Student: The target is a DinB family protein from a Chloroflexota bacterium.

Target sequence: MTPEIETYSKYIRKQIADVHAALKGLSEEQLNQRPDVPGANSGYVIATHVLGNARAWVLGIVCGQPLRRDRPGEFAAAGTYEELGKAACALSGEIDAALAVLDRSTLNDRFMPPQELWGEGEAQEITRREGLAHVLEHASMHLWQIQLTLDLISQG

Starting binder: MLIDEAKELLEEAKKKNFGPDFIKAVEIFIKVVEKYPDDEELIERMFKRLKRALKIIEEIRSS

Modelled complex:
């Protein structure tokens, strides 16, 4: 694994762990509680969505693994802190293994991602490096959203 | 005005082509400001965290 790819793997895996850790100490009810604000999601949903995005973008888009994504299911999810921890740990291992064999010479290759993995909107031509950066940006934003959710739940 | 500042951050995010998930999250924050306009501690805490997240994203993009 090259230093650049190792850095992406390290920080993506750290963000996955941080998203899970931010939810530590919530009761199961709180973890699955949507704040009383239209469109708001529970901490469980947000964390599930972070894992789904990282899996789709790192393993599917960047590394080319054949994957299906149930994005609507991510926004309907509910469960336990321990279940999230197991999913996060498993995904971190998969990311580390996939990036360990990623060819650094392909990082600047441009390609059209599969539409079904892109998320919302029309897929755009990207590089693999841009795909890894997207995962970092996405997880950073949703960590802030989890913090917002925790503050809103504590209002009640 | 905190609501005006929140709307400015939303427009900045759109101009910088932050993804739709981020745009939706900022829109939810604007609804929070509208629902709890007098809870200055909550709103300021969330602004501080949002600005920190934006700074991290800018650092990623400039790397």

Tutor: All structures and binding effects discussed here are computed predictions, not measurements.

Student: The first variant changes the binder's Tyr36 to Phe and Arg61 to Lys. Loop residue Tyr36 grazes the target's Leu152, while Arg61, in helix 3, lies against the target's Glu137 and forms a salt bridge with it. What happens?

Tutor: The variant underperforms in silico. Phe36 settles against Leu152, and Lys61 keeps the salt bridge but loses the close packing. Arginine's broad, flat tip may suit Glu137 better, though either substitution could be responsible.

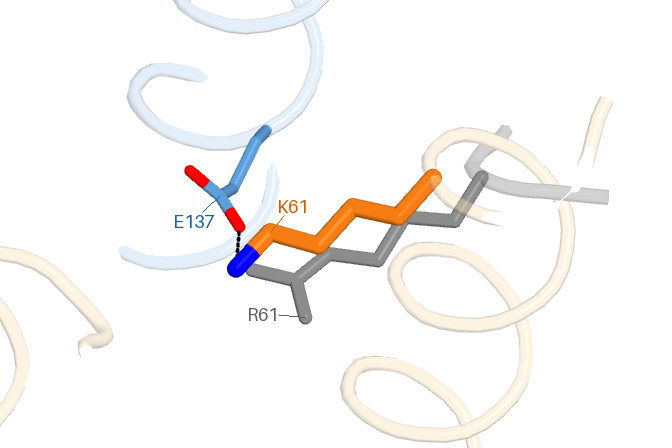
Arg61 to Lys beside the target's Glu137, with the old side chain gray, the new one orange and target residues blue. Only one of the repeated predictions is pictured each time, with dashes for its possible hydrogen bonds; some don't hold up in repeat predictions, and the text doesn't count them.

Student: What about Lys24 to Gln, in helix 2? The lysine forms a salt bridge with the target's Glu120.

Tutor: Predicted binding is essentially unchanged, so the parent sequence stays. Gln24 makes no lasting contact with the target, suggesting that this salt bridge contributes little.

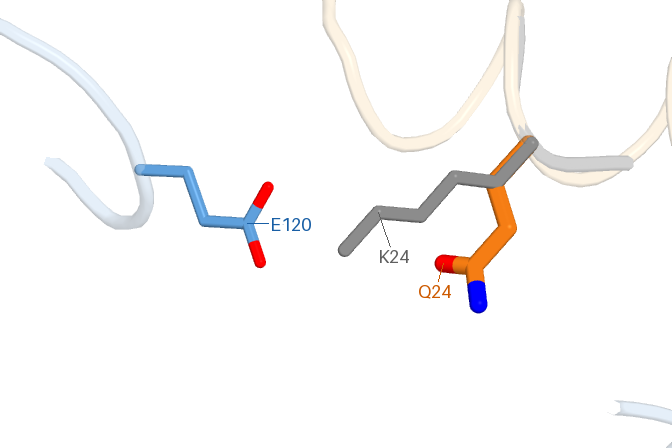
Lys24 to Gln, shown with the target's Glu120.

Student: Leu50, in helix 3, rests against the target's Trp144. How does Leu50 to Ala fare?

Tutor: It performs about the same in silico and is not kept. Ala50 still touches Trp144, and the binder's Phe22 and Val26 now reach that ring too, perhaps compensating for the smaller side chain.

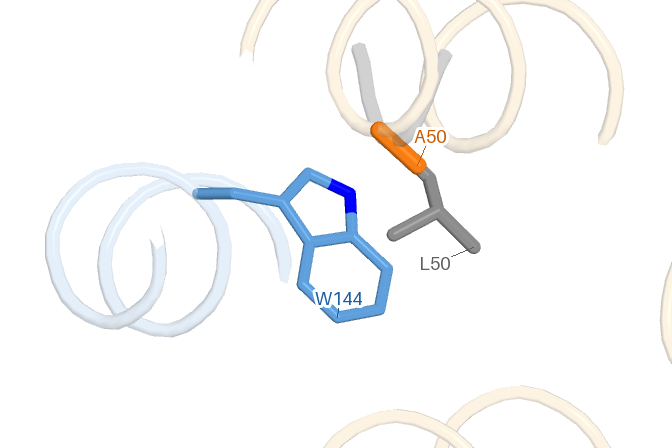
Leu50 to Ala, shown with the target's Trp144.

Student: Suppose helix 3 takes Leu42 to Ile, Arg49 to Ala and Arg61 to Gln. On the target, Leu42 touches Gln155, Arg49 meets Gln147 and pairs with Asp151, and Arg61 pairs with Glu137.

Tutor: That is predicted to weaken binding greatly. The binder cannot be placed reliably, so its contacts are unknown. Removing positive charges opposite acidic residues is a plausible cause, but no single substitution can be blamed.

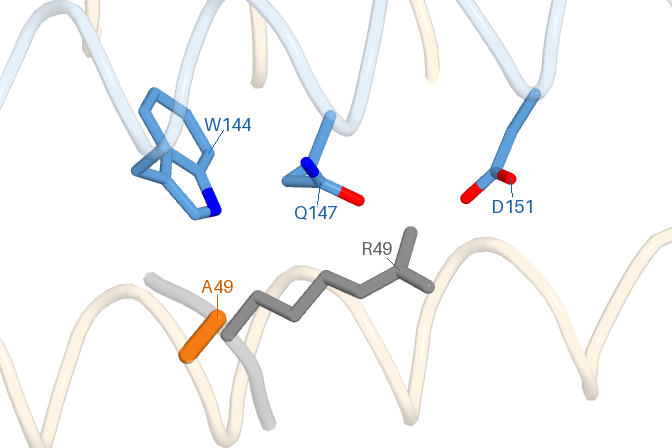
Arg49 to Ala, with the target's Trp144, Gln147 and Asp151.

Student: In helix 2, Pro20 touches the target's Glu120, Phe29 its Trp144, and Val32 its Val37 and Leu152. What comes of Pro20 to Val, Phe29 to Leu and Val32 to Phe?

Tutor: Together they underperform the parent sequence in silico. Val20 still meets Glu120 and Phe32 extends to Gln155, but Leu29 only brushes Trp144 and Leu148. The binder's Met46 also loses its backbone hydrogen bond to Trp144. Poorer seating around that tryptophan may outweigh the added contacts.

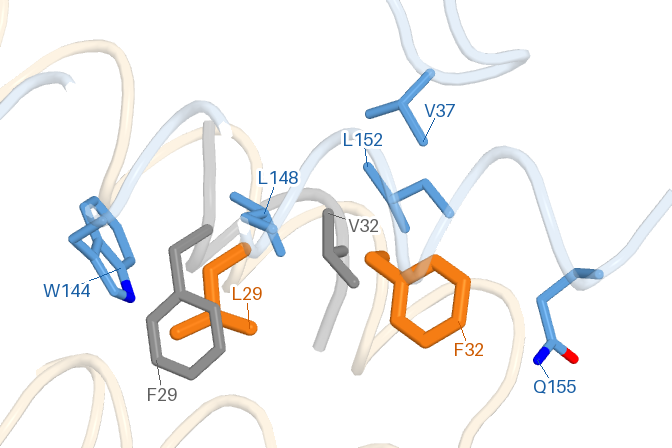
Val32 to Phe and Phe29 to Leu, with the target's Val37, Trp144, Leu148, Leu152 and Gln155.

Student: And Arg61 to His alone, at the salt bridge with Glu137?

Tutor: Predicted binding weakens, and the binder's placement becomes uncertain. Histidine is shorter and mostly uncharged at neutral pH. Taken with the lysine and glutamine variants, this suggests that the position benefits from arginine's combination of reach, charge and shape.

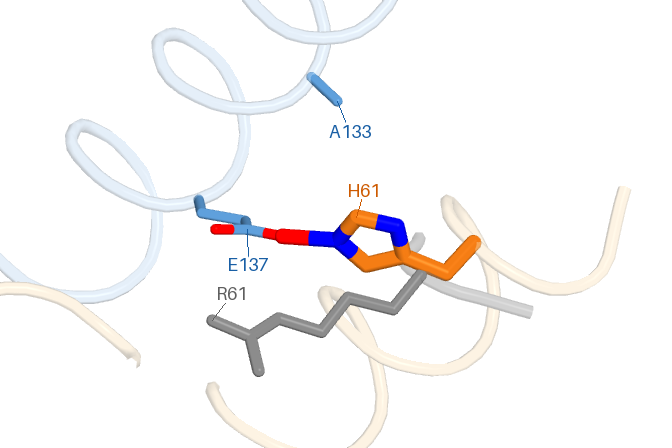
Arg61 to His, with the target's Ala133 and Glu137.

Student: How about Asp21 to Glu, Ala25 to Val and Leu42 to Met? Asp21, in helix 2, hydrogen-bonds to the target's His49 and His138 and pairs with Arg71, but sits near the like-charged Glu120. Ala25 touches Trp144 and Gln145, and Leu42 touches Gln155.

Tutor: This variant outperforms by a wide margin in silico and becomes the parent sequence. Glu21 keeps those hydrogen bonds and the salt bridge while lying against His49 and Met141. Val25 adds contact with Met141, and Met42 meets Asp151 instead of Gln155. A longer acid and a fuller hydrophobic side chain may fit this surface more snugly, though the credit cannot be divided among the three.

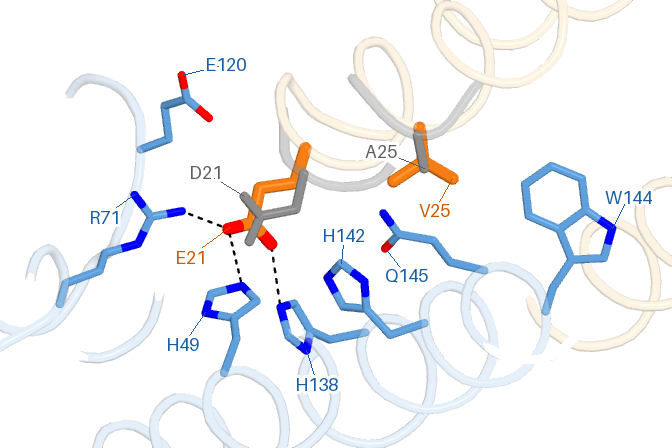
Asp21 to Glu and Ala25 to Val, with the target's His49, Arg71, Glu120, His138, His142, Trp144 and Gln145.

Student: From there, what do Glu21 to Asn and Ile28 to Ser do? Glu21 engages the histidines and Arg71, and Ile28, also in helix 2, lies against the target's loop at Gly39 and Ala40.

Tutor: They are predicted to weaken binding sharply, and no dependable bound arrangement emerges. Asparagine lacks the charge to pair with Arg71, and serine offers little hydrophobic surface. Either loss could matter.

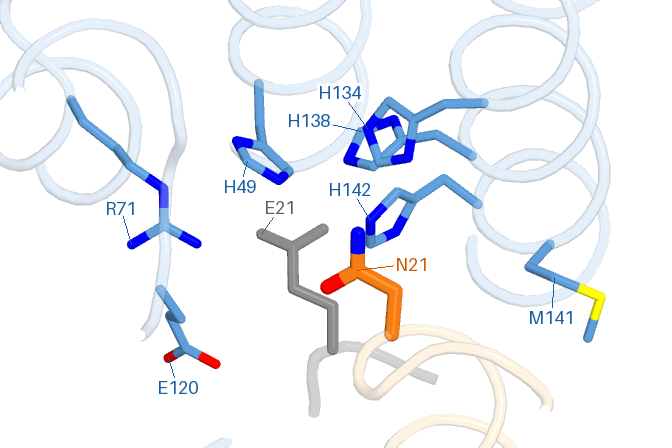
Glu21 to Asn, with the target's His49, Arg71, Glu120, His134, His138, Met141 and His142.

Student: Ile57, in helix 3, leans on the target's Glu137. What is the effect of Ile57 to Tyr?

Tutor: It underperforms in silico. Tyr57 still touches Glu137, and Glu21 even gains a hydrogen bond to the target's His142, so the contacts do not explain the decline.

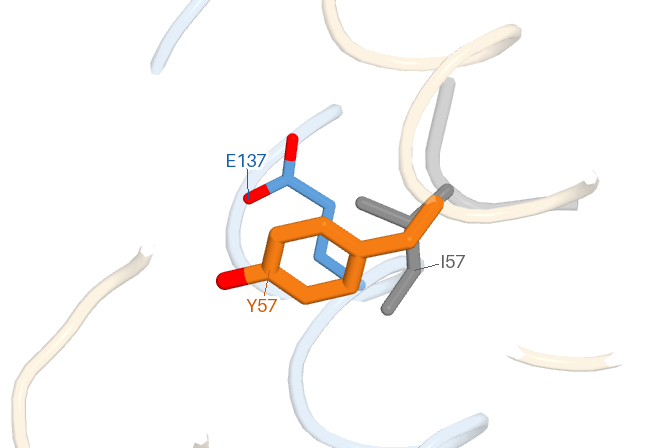
Ile57 to Tyr, shown with the target's Glu137.

Student: And Lys35 to Gln? This helix 2 lysine forms a salt bridge with the target's Asp36 and hydrogen-bonds to its backbone.

Tutor: Predicted binding holds about level, and the parent sequence stays. Gln35 keeps the backbone hydrogen bond and touches Val37, so the charge appears dispensable.

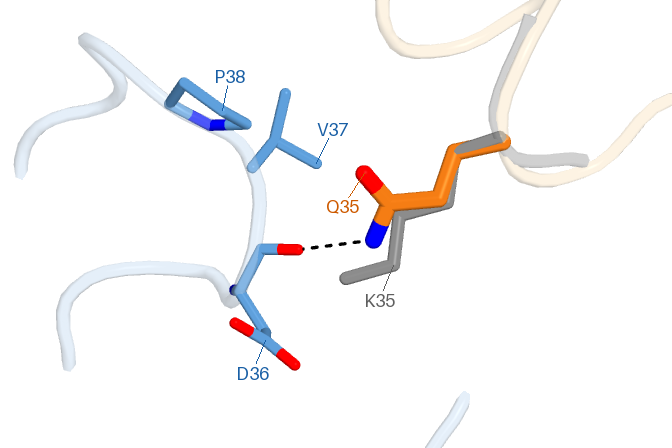
Lys35 to Gln, with the target's Asp36, Val37 and Pro38.

Student: Consider Glu21 to Met, Phe22 to His and Ile57 to Trp. Glu21 holds its polar network, neighboring Phe22 touches the target's Met141, and Ile57 touches Glu137.

Tutor: The combination underperforms heavily in silico. His22 meets Glu137 and Met141, and Trp57 hydrogen-bonds to the backbone of Glu137. Met21, however, only rests against His142, with no bonds to His49, His138 or Arg71. That loss is a likely contributor, although the other substitutions may share the cost.

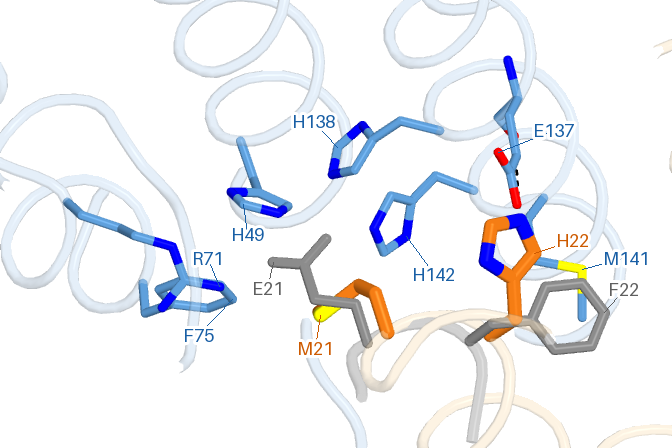
Glu21 to Met and Phe22 to His, with the target's His49, Arg71, Phe75, Glu137, His138, Met141 and His142.

Student: What about Glu21 to Ile by itself, facing those same histidines and Arg71?

Tutor: A large loss of binding is predicted. Ile21 touches His142 but can form neither side-chain hydrogen bonds nor a salt bridge. With only this position changed, the result is good evidence that hydrophobic contact cannot replace the carboxylate.

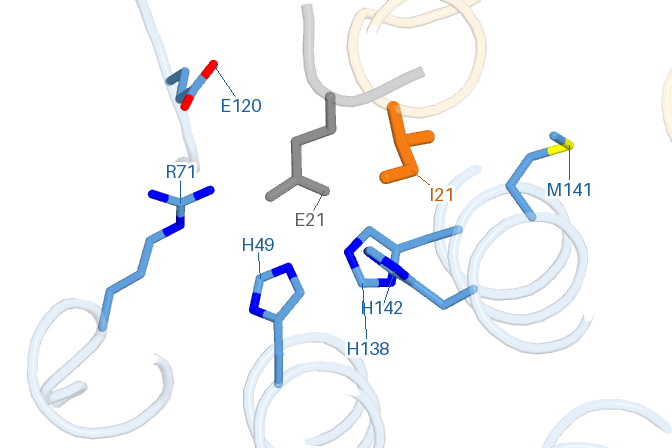
Glu21 to Ile, with the target's His49, Arg71, Glu120, His138, Met141 and His142.

Student: Another variant has Pro20 to Leu, Arg45 to Tyr and Ile57 to Arg. Pro20 touches Glu120, Arg45 in helix 3 pairs with the target's Asp151, and Ile57 touches Glu137.

Tutor: In silico it underperforms badly. Leu20 stays against Glu120, while Tyr45 finds no consistent partner. Arg57 gains a salt bridge to Glu137, but Arg61 loses its packing there. The arginines may compete, and losing the pairing with Asp151 may add to the cost.

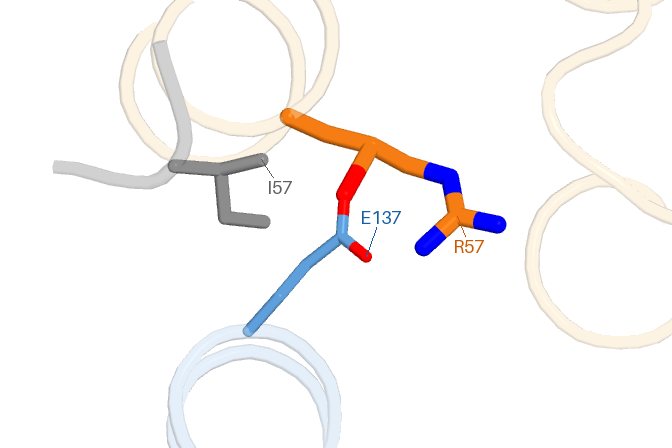
Ile57 to Arg, shown with the target's Glu137.

Student: What of Glu21 to Tyr with Tyr36 to Leu? Glu21 bonds to the histidines and Arg71, and Tyr36 now sits against Leu152.

Tutor: Binding is predicted to weaken severely, with no trustworthy placement of the binder. A bulky, neutral ring probably suits the polar site around position 21 poorly, though the effect of Leu36 cannot be separated out.

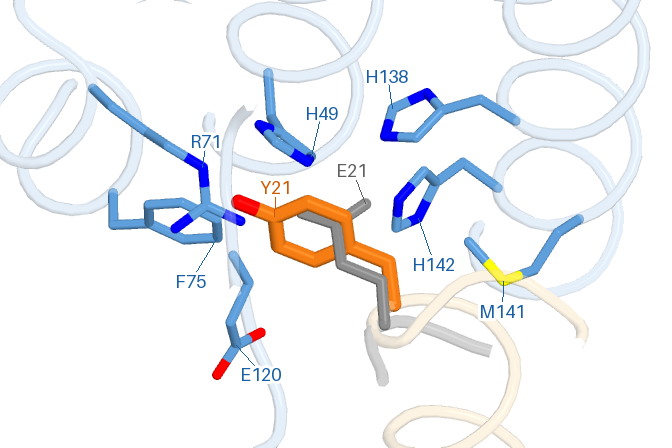
Glu21 to Tyr, overlaid on the parent sequence's pose, with the target's His49, Arg71, Phe75, Glu120, His138, Met141 and His142.

Student: How do Lys31 to His and Met46 to Asn fare? Lys31, in helix 2, touches the target's Pro38. Met46, in helix 3, contacts Trp144, Gln147 and Leu148, and its backbone hydrogen-bonds to Trp144.

Tutor: They are predicted to strengthen binding, and both enter the parent sequence. His31 stays against Pro38. Asn46 retains the backbone bond and the Leu148 contact, and adds a hydrogen bond to Asp151. Elsewhere, Glu21 bonds to His142 and Arg49 reaches Trp144. An amide may suit this boundary between hydrophobic and acidic surface, but His31 could also contribute.

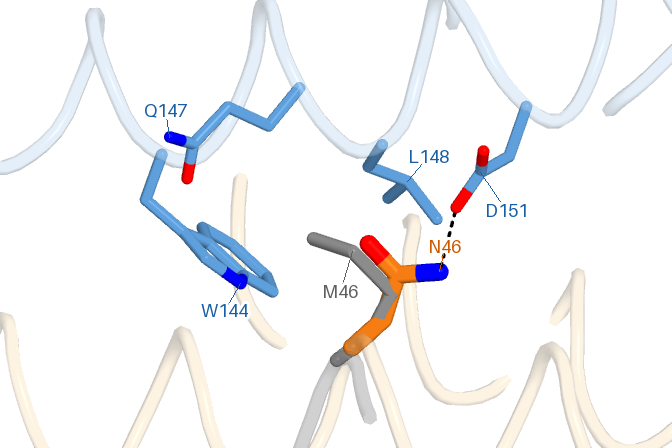
Met46 to Asn, with the target's Trp144, Gln147, Leu148 and Asp151.

Student: Phe29 now contacts both Trp144 and Leu148. What does Phe29 to Ile do?

Tutor: It outperforms the parent sequence in silico and is carried forward. Ile29 keeps the Trp144 contact, the binder's Ile28 takes over at Leu148, and Glu21 is no longer close to Glu120. The smaller side chain may let helix 2 settle more comfortably. Shape may matter too, since leucine barely reached Trp144, although that variant carried other substitutions.

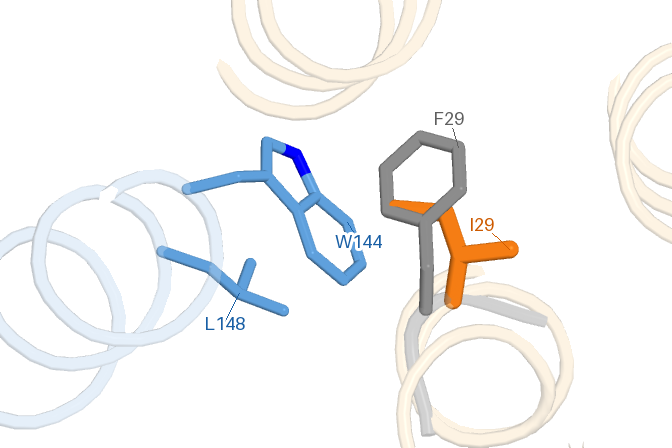
Phe29 to Ile, with the target's Trp144 and Leu148.

Student: On this parent sequence, what about Lys24 to Gln together with Ile57 to Tyr? Lys24 touches and pairs with Glu120, and Ile57 rests on Glu137.

Tutor: The pair is predicted to weaken binding. Gln24 hydrogen-bonds to Glu120 and Tyr57 still meets Glu137, but Ile28, Ile60 and Arg61 lose packing against Leu148, Ala133 and Glu137, respectively. The earlier single substitutions point to tyrosine as the likelier cause.

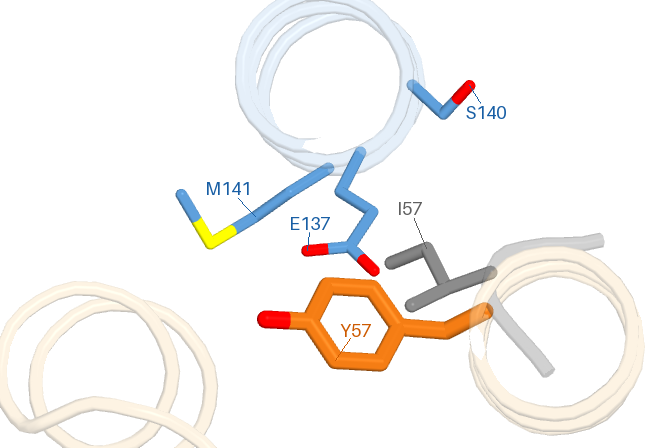
Ile57 to Tyr, with the target's Glu137, Ser140 and Met141.

Student: Which design is best overall?

Tutor: The one combining Asp21 to Glu, Ala25 to Val, Phe29 to Ile, Lys31 to His, Leu42 to Met and Met46 to Asn. It far outperforms the starting binder in silico, and its interface is modelled with confidence.

Final sequence: MLIDEAKELLEEAKKKNFGPEFIKVVEIIIHVVEKYPDDEEMIERNFKRLKRALKIIEEIRSS

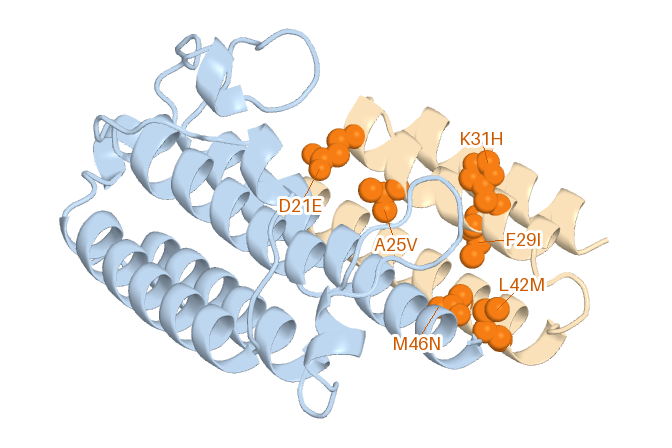
The whole final complex, with the target pale blue, the binder pale orange and side chains that differ from the start as orange spheres.

Student: So what does this target want from a binder?

Tutor: The predictions most clearly favor an acid at binder position 21, where glutamate in the best design engages the target's His49, His142 and Arg71. Every variant with a neutral residue there is predicted to bind far more weakly.

They also favor hydrophobic side chains along the target's Met141, Trp144, Leu148 and Leu152, supplied by the binder's Phe22, Val25, Ile28, Ile29 and Val32. Bigger is not always better, as isoleucine beats phenylalanine at 29.

The target's acidic residues appear to want charged or hydrogen-bonding partners: Arg45, Asn46 and Arg49 at Asp151, and Arg61 at Glu137. The evidence for the first three comes only from combined substitutions. Positions 24, 35 and 50 look more tolerant.

The predictions argue against removing the charge at 21, giving up the helix 3 arginines, or replacing Ile57 with a larger residue such as tyrosine.